Design review of a minibinder against an Actinomycetes NIPSNAP family protein

The target was a NIPSNAP family protein from Actinomycetes.

Target sequence: MIVELRRYTLRPGRRDELIDLFDREFVDSQEQVGMSVLGRFRDLDRPDMFVWLRGFPDMALRGRALREFYSGPVWKEHGPAANATMLDSDDVLLLRAVVPPPAWPAATLTATIWYRDRPFDAAFTAWFTAQDSGALAVLTTEYAENNFPPLPVREGEHAFVWFTAATPRLTPPDHFEIVKTEQLRLSR

Starting binder sequence: DEERERALDEFLDRLEFRARRYIERARDHGLSPSVLNRELRRLLAELIMFYLYYRNGAYENFPYQF

The predicted pose of the binder on its target:
Amino acid sequence: MIVELRRYTLRPGRRDELIDLFDREFVDSQEQVGMSVLGRFRDLDRPDMFVWLRGFPDMALRGRALREFYSGPVWKEHGPAANATMLDSDDVLLLRAVVPPPAWPAATLTATIWYRDRPFDAAFTAWFTAQDSGALAVLTTEYAENNFPPLPVREGEHAFVWFTAATPRLTPPDHFEIVKTEQLRLSR
Amino acid sequence: DEERERALDEFLDRLEFRARRYIERARDHGLSPSVLNRELRRLLAELIMFYLYYRNGAYENFPYQF
């Protein structure tokens, strides 16, 4: 499973406008072409940030579904209104699921993003899987080339993303060399 | 023209915000020169494309994506 973690910055005061439009026009229409809307969230610490997850069975279906949606009638009609709300829609991590996103069991989630200067390897994944992390989902960088260039993705980075309902209590050993941690407190 | 100036300001706000975030990301992660070059060229291409729409009075038709 391929998963995009998408973090949009809206113009001040326009986040709910985008969310209302997204809920009305872009959820069902994206799912009709084979994409999955796996989660939609407000960032609790950044009032102008909307965070959402878009899923695909594989990279081939990602390319086809994106081409179909963005050349389709829903995007043609409603895309300009969505774009008018935005400052930045290009903060996108292209990921693969180690543990696929579930039906979310809580109204509030924490997403933890660990970064390295080199790929997260099997040793790291084995270490993480052995922990009692409370992880509801686990995603890591997909290294396939972006097959829909009109929508950029972040390149040259190595990320490990995991979601919890509770405050995470896990710190990797120093030898894994985590160079940055981000935490997103998210409300459904 | 007030509408025209607003359209330019809105485009430049978007471009500046993304460029600033990209610079911060590159600082934090030590992105390679080839990644930096591609990202900078993408921003420049978008600016050039917007100018063509803007000059022709077609700025409301600029094909933003998300």
């Amino acid at each position: 499973m391929i998963v995009e973690l998408r973090r949009y910055t809206l113009r001040p005061g326009r986040r709910d406008e985008l969310i209302d439009l997204f809920d009305r026009e872009f959820v069902d229409s994206q799912e009709q072409v084979g994409m999955s809307v796996l989660g939609r969230f407000r960032d609790l610490d950044r009032p102008d940030m909307f965070v959402w997850l878009r899923g695909f069975p594989d990279m081939a279906l990602r390319g086809r579904a994106l081409r179909e949606f963005y050349s389709g009638p829903v995007w043609k009609e409603h895309g300009p209104a969505a774009n008018a709300t935005m400052l930045d829609s290009d903060d996108v991590l292209l990921l693969r699921a180690v543990v696929p996103p579930p039906a979310w069991p809580a109204a509030t989630l924490t997403a933890t993003i660990w970064y390295r200067d080199r790929p997260f390897d099997a040793a790291f994944t084995a270490w993480f899987t052995a922990q009692d992390s409370g992880a509801l989902a686990v995603l890591t960088t997909e290294y396939a080339e972006n097959n829909f260039p009109p929508l950029p993705v972040r390149e040259g980075e190595h990320a490990f993303v995991w979601f919890t309902a509770a405050t995470p209590r896990l710190t990797p050993p120093d030898h894994f060399e985590i160079v940055k941690t981000e935490q997103l407190r998210l409300s459904r | 023209d007030e509408e025209r100036e607003r359209a330019l300001d809105e485009f430049l706000d978007r471009l500046e915000f993304r460029a600033r975030r990209y610079i911060e990301r590159a600082r934090d992660h030590g992105l390679s020169p080839s990644v930096l070059n591609r990202e900078l060229r993408r921003l420049l291409a978008e600016l050039i494309m917007f100018y063509l729409y803007y000059r022709n009075g077609a700025y409301e038709n600029f094909p933003y994506q998300f």

All structures and binding effects here were computed, not measured, and may be mistaken.

The first step was Gln65Leu, in the binder's C-terminal tail, where the glutamine had made a backbone hydrogen bond to target Ser89. With the mutation applied, binding was predicted to persist unchanged, and the starting design remained the parent. The leucine lay against target Tyr70, Trp75, Phe148, Pro150 and Leu151, but the Ser89 bond disappeared, as did one from binder Tyr64 to target Asn83. Hydrophobic gains may have offset polar losses.

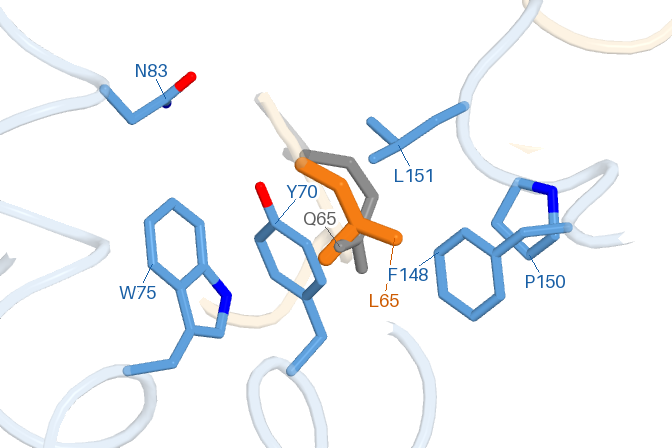
Gln65Leu, with the old side chain in gray, the new one in orange, and target residues including Tyr70, Trp75 and Leu151 in blue. The close-ups each come from a single predicted structure, whose polar contacts are dashed; the text counts only contacts that most of the models share.

Val35His changed a residue in the binder's second helix that had rested on target Glu155. The predicted binding outlook was neutral, and the mutation was not kept. Histidine reached target Gly156 as well, but formed no hydrogen bond to exploit its polar ring.

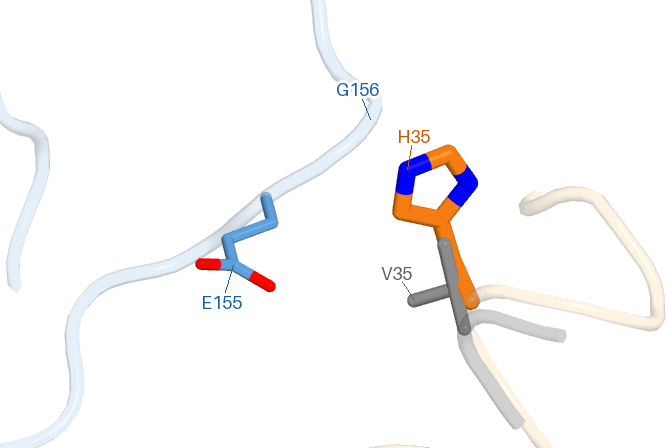
Val35His beside target Glu155 and Gly156.

Glu10Phe replaced a first-helix glutamate that had touched target Arg11 and made a backbone hydrogen bond to it. The mutant was expected to bind just as before, so the parent stood. Phenylalanine preserved these interactions and added target Ala84, apparently too little extra surface to matter.

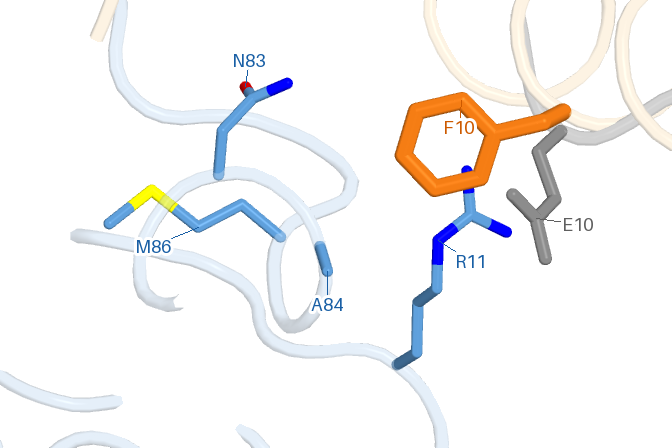
Glu10Phe near target Arg11 and Ala84.

Phe66Ser altered the binder's terminal residue, which had sat among target Tyr8, Phe22, Phe26, Trp75, Ala82 and Met86, with a backbone hydrogen bond to Tyr70. With this change, binding was predicted to strengthen, and the mutant became the parent. Serine made backbone hydrogen bonds to target Arg6 and Tyr8, hydrogen-bonded to Asn83 and still touched Met86. Despite the aromatic surroundings, a small polar residue may have let the chain end settle where it could satisfy its polar groups.

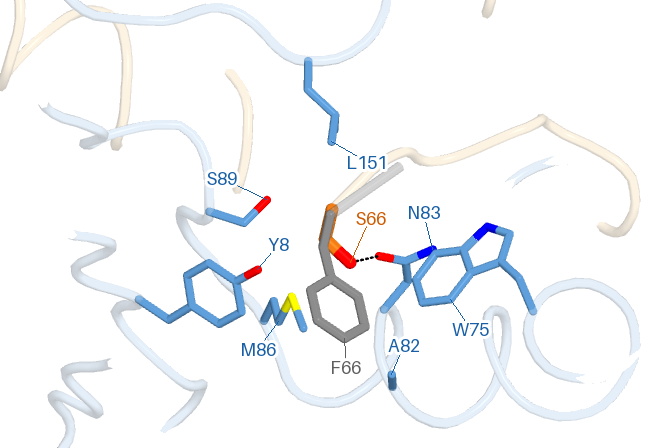
Phe66Ser among target Tyr8, Trp75, Asn83 and Met86.

Arg38Asn + Arg42Gly removed two arginines from the second helix. Binder Arg38 had formed a salt bridge with target Glu155, while Arg42 had bonded to the target backbone at Pro149 and Pro150 and leaned on Pro152. The computed outlook was neutral, and the pair was set aside. Neither replacement held a lasting contact, and binder Asp28 and Val35 lost theirs with target Lys180 and Glu155, respectively. These interactions probably contributed little net binding energy.

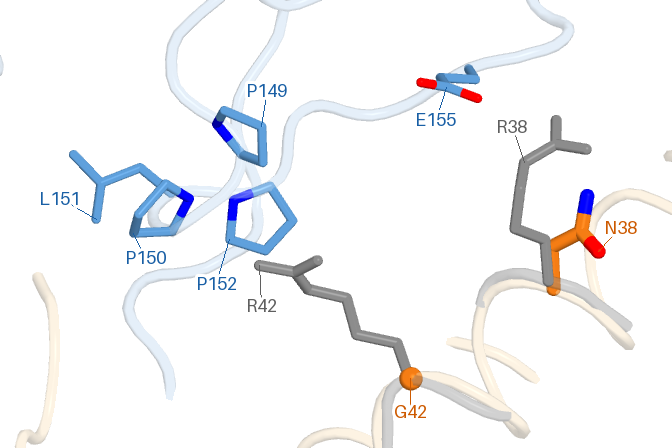
Arg38Asn + Arg42Gly with target Pro149, Pro150, Pro152 and Glu155.

Next came Arg14Ile + Ser66Ile. Binder Arg14, in the first helix, had bonded to the backbone of target Asn83 and lain along Met86 and Leu87, while Ser66 had linked the tail to target Arg6, Tyr8 and Asn83. The binder was predicted to bind far less avidly, and both mutations were dropped. The complex could not be modelled reliably, so the new contacts were unknown. Losing side-chain hydrogen bonds around Asn83 was a plausible cause, though neither mutation could be singled out.

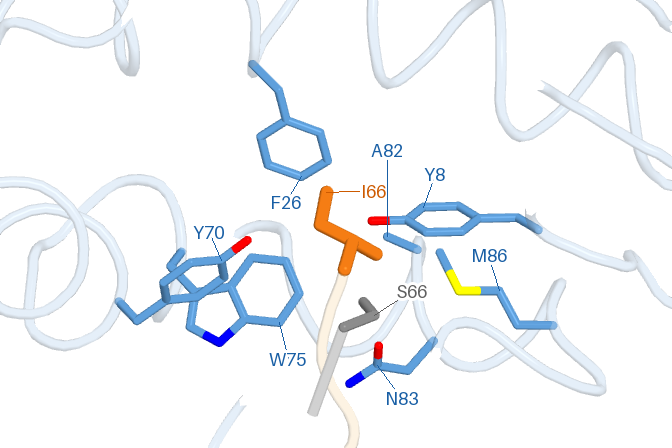
Ser66Ile with target Tyr8, Tyr70, Trp75 and Asn83.

Glu39Ala shortened a second-helix residue that had only grazed target Arg154 and Glu155. Once it was applied, modelled binding held steady, and the parent was retained. Alanine made no consistent contact, and binder Arg25 lost its packing against target Glu157. The glutamate appeared dispensable.

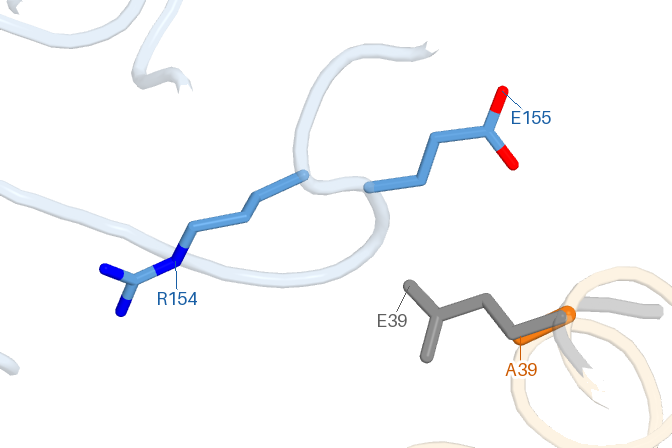
Glu39Ala near target Arg154 and Glu155.

Phe17Arg + Gln65Phe replaced the first-helix ring that had covered target Thr9, Leu87 and Asp88, along with the tail residue bonded to target Ser89. The predicted outlook was strongly negative, and the pair was discarded. Binder Arg17 touched only target Leu87, while Phe65 met target Tyr70, Pro150 and Leu151. Binder Glu10 also let go of target Arg11, and binder Arg14 of Leu87. This suggested that the first helix had loosened without its aromatic anchor, although the bulkier tail could have contributed.

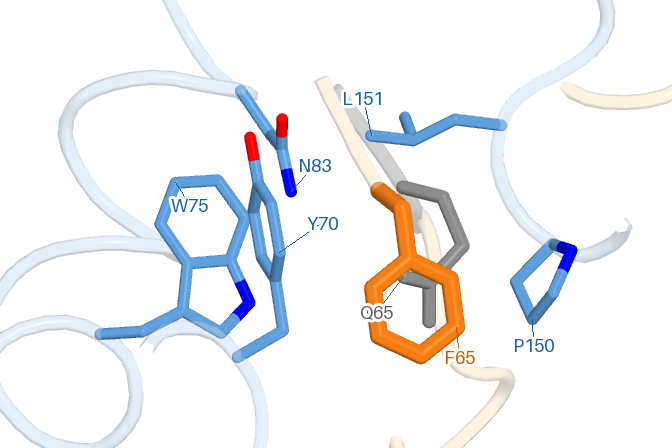
Gln65Phe with target Tyr70, Trp75, Pro150 and Leu151.

Arg25Phe + Tyr64Trp followed. In the first helix, Arg25 had formed a salt bridge with target Glu157 while lying against the like-charged Arg154. In the tail, Tyr64 had touched target Asn83 and made a backbone hydrogen bond to it. The double mutant was expected to bind much less avidly and was not kept. Both new rings stayed against the same partners, but the salt bridge and hydrogen bond vanished, as did the bridge from binder Arg21 to target Asp91. New polar links to target Ser89 and Asp90 apparently could not compensate.

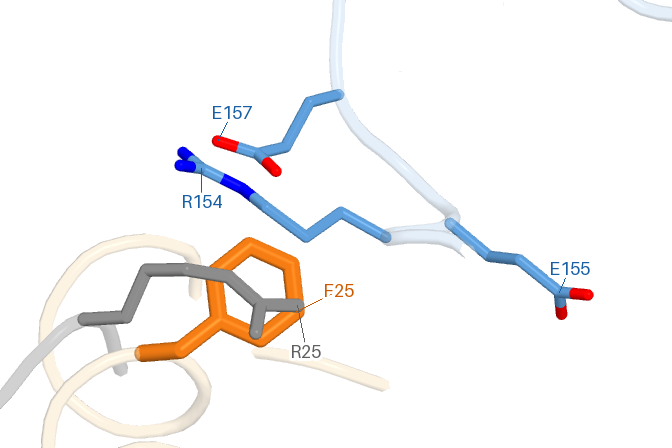
Arg25Phe beside target Arg154, Glu155 and Glu157.

His29Lys + Arg42Tyr changed a first-helix histidine lying against target Tyr115 and Lys180, and the arginine bonded to the target's proline-rich loop. With both applied, binding was predicted to weaken, so the parent stayed. Lysine left the histidine's partners for a salt bridge with target Glu157, close to the positive Arg154. Tyrosine kept target Pro152 but not the hydrogen bonds, and binder Arg21 again lost its bridge to target Asp91. Since removing Arg42 had been tolerated earlier, the lysine was the likelier, though unproven, cause.

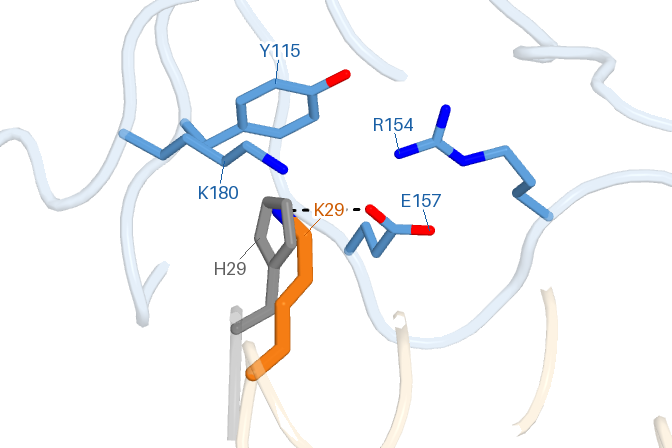
His29Lys among target Tyr115, Arg154, Glu157 and Lys180.

Arg38Gly removed the second-helix side chain that had paired with target Glu155. Its predicted outlook was neutral, and it was not carried forward. Glycine had no stable partner, and binder Val35 also slipped off Glu155. As with asparagine here, the salt bridge seemed expendable, as charge pairs exposed to water often are.

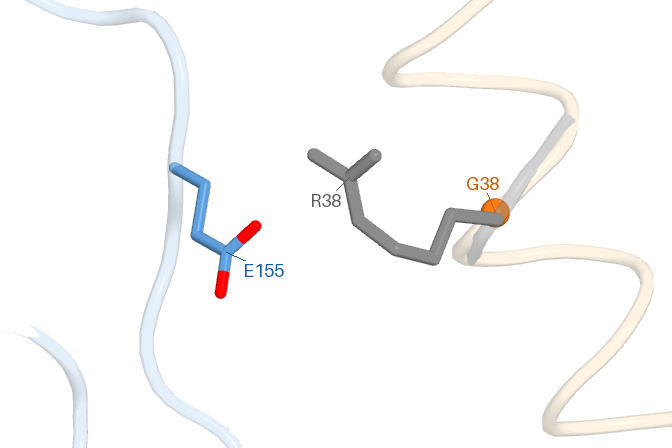
Arg38Gly near target Glu155.

Asp13Gln neutralized a first-helix residue that had formed a salt bridge with target Arg11. The binder was expected to hold the target much as before, and the parent was unchanged. Glutamine hydrogen-bonded to the same arginine, which probably made up for the lost charge pair.

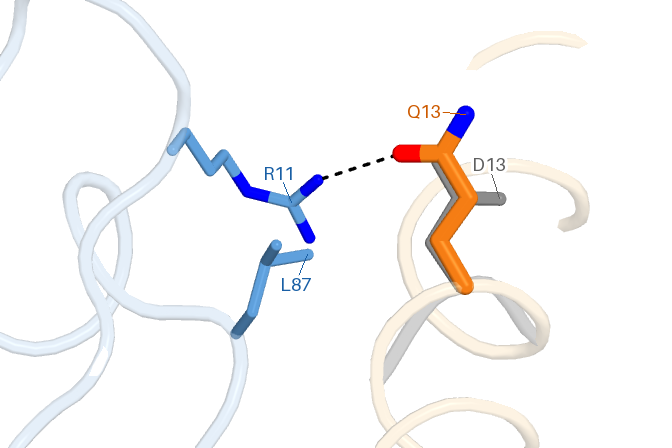
Asp13Gln with target Arg11 and Leu87.

Asp13Phe + Ser66Gln altered that same partner of target Arg11, together with the serine bonded to target Arg6, Tyr8 and Asn83. When both were applied, computed binding weakened sharply, and neither was kept. Phenylalanine lay on target Leu87, and glutamine touched only target Trp75. Binder Glu10 traded its earlier hold on Arg11 for a salt bridge. The longer terminal residue may not have fitted the serine's hydrogen-bonding site, but the disturbance around Arg11 could also have mattered.

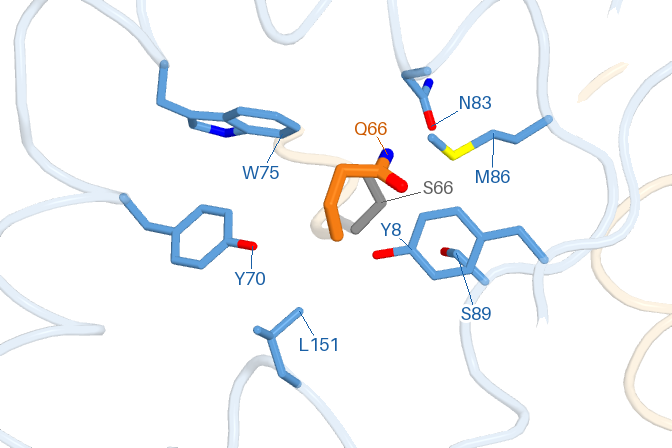
Ser66Gln among target Tyr8, Trp75, Asn83 and Met86.

Glu10Asp + Gln65Leu shortened the acid resting on target Arg11 and replaced the glutamine bonded to target Ser89. The predicted outlook was positive, and this design became the parent. Aspartate kept the glutamate's contacts and added a salt bridge to Arg11. Leucine settled against target Trp75, Pro150 and Leu151, although binder Ser66 gave up its backbone bonds to target Arg6 and Tyr8. Gln65Leu had been neutral beside binder Phe66, so the gain could have come from the salt bridge, from leucine fitting better beside serine, or from both.

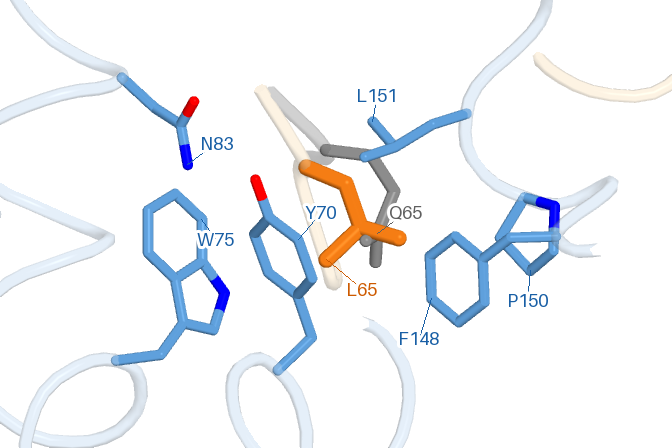
Gln65Leu with target Trp75, Pro150 and Leu151.

Leu15Phe + Tyr59Ala changed a first-helix residue and a loop residue, neither in regular contact with the target. The mutant was predicted to bind less avidly and was dropped. The replacements also stayed off the target, yet binder Arg21 lost its bridge to target Asp91, and binder Tyr22 its hydrogen bond to target Asp90. Altered packing within the binder may have shifted the interface indirectly.

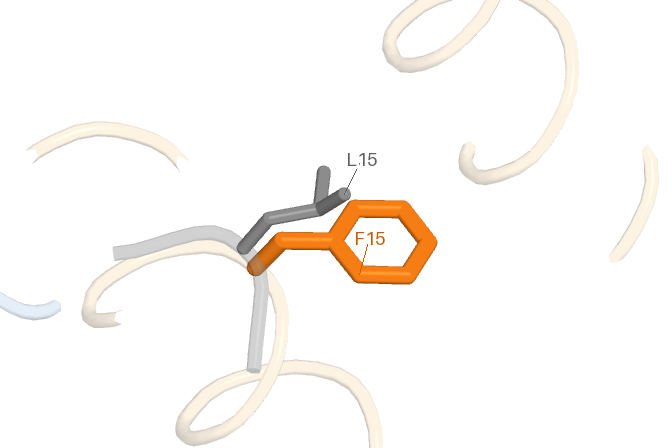
Leu15Phe, with no target residue near enough to be drawn.

Val35Thr put a hydroxyl on a second-helix residue that by now only brushed target Glu155 and Gly156. With it applied, binding was expected to weaken, and valine was retained. Threonine's contacts were equally faint, and histidine had been tolerated in an earlier parent, so the local contacts did not explain the result. A small shift may have been responsible, since binder Tyr22 lost its bond to target Asp90 and binder Glu46 approached that like-charged residue.

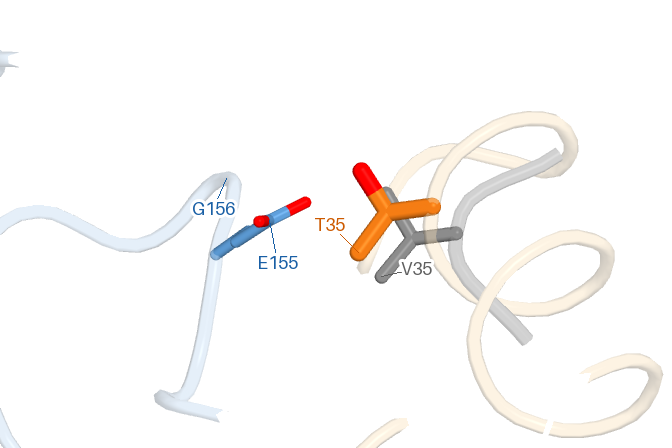
Val35Thr beside target Glu155 and Gly156.

Ala58Arg added a charge at a binder loop position with no lasting target contact. The design was predicted to bind just as before, and the parent stood. Arginine found no partner on the target either, which probably explained the lack of effect.

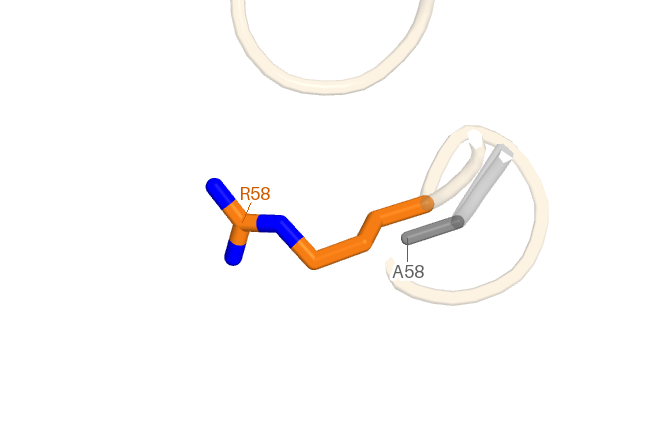
Ala58Arg, with no target residue close enough to show.

Leu12Met + Val35Thr combined a change at a first-helix position off the interface with replacement of the valine skimming target Glu155 and Gly156. The computed outlook was negative, and the pair was not adopted. Methionine stayed clear of the target, threonine remained marginal, and the same changes appeared around target Asp90. Val35Thr alone had done this too, making it the likely cause.

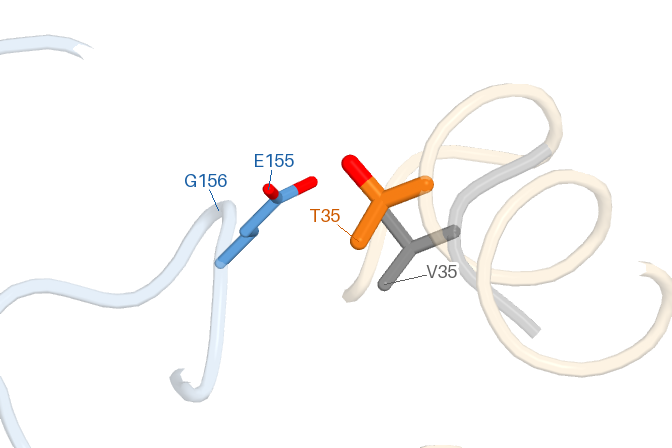
Val35Thr near target Glu155 and Gly156.

The best design overall carried Glu10Asp + Gln65Leu + Phe66Ser and was predicted to bind far better than the starting design, with a confidently modelled interface.

Final binder sequence: DEERERALDDFLDRLEFRARRYIERARDHGLSPSVLNRELRRLLAELIMFYLYYRNGAYENFPYLS

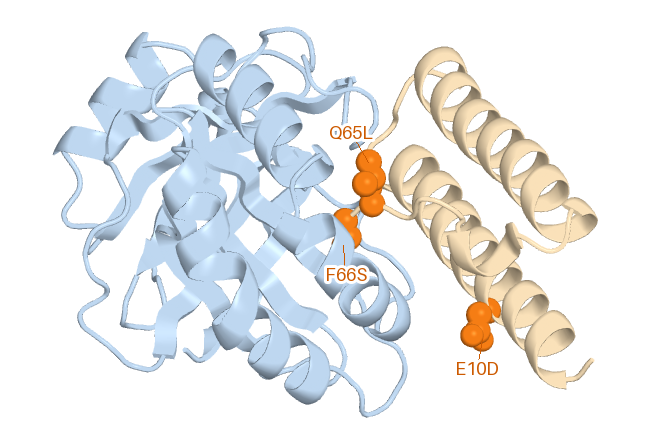
The whole final complex, with the target in pale blue, the binder in pale orange and the side chains that differ from the start as orange spheres.

The predictions favored an interface carried by the binder's first helix and tail. On the helix, that meant aspartate at position 10 and an acid or amide at 13 facing target Arg11, arginine at 14 reaching the backbone of target Asn83, and phenylalanine at 17 over target Thr9 and Leu87. Binder Arg18, Arg21 and Tyr22, never mutated themselves, served the acidic patch of target Asp88, Asp90 and Asp91, and several poorer designs lost bonds there. Binder Arg25 and His29 were best left beside target Glu157 and Tyr115, although the evidence for positions 14, 17, 25 and 29 came only from paired mutations.

In the tail, the predictions favored keeping tyrosine at 64 against target Asn83, leucine at 65 against target Trp75, Pro150 and Leu151, and a small polar residue at 66, where serine gave the only gain traced to a single mutation. They argued against larger residues at 66, threonine at 35, and the combined change at 15 and 59. Binder positions 38, 39, 42 and 58 tolerated substitutions, but none of those tried improved predicted binding.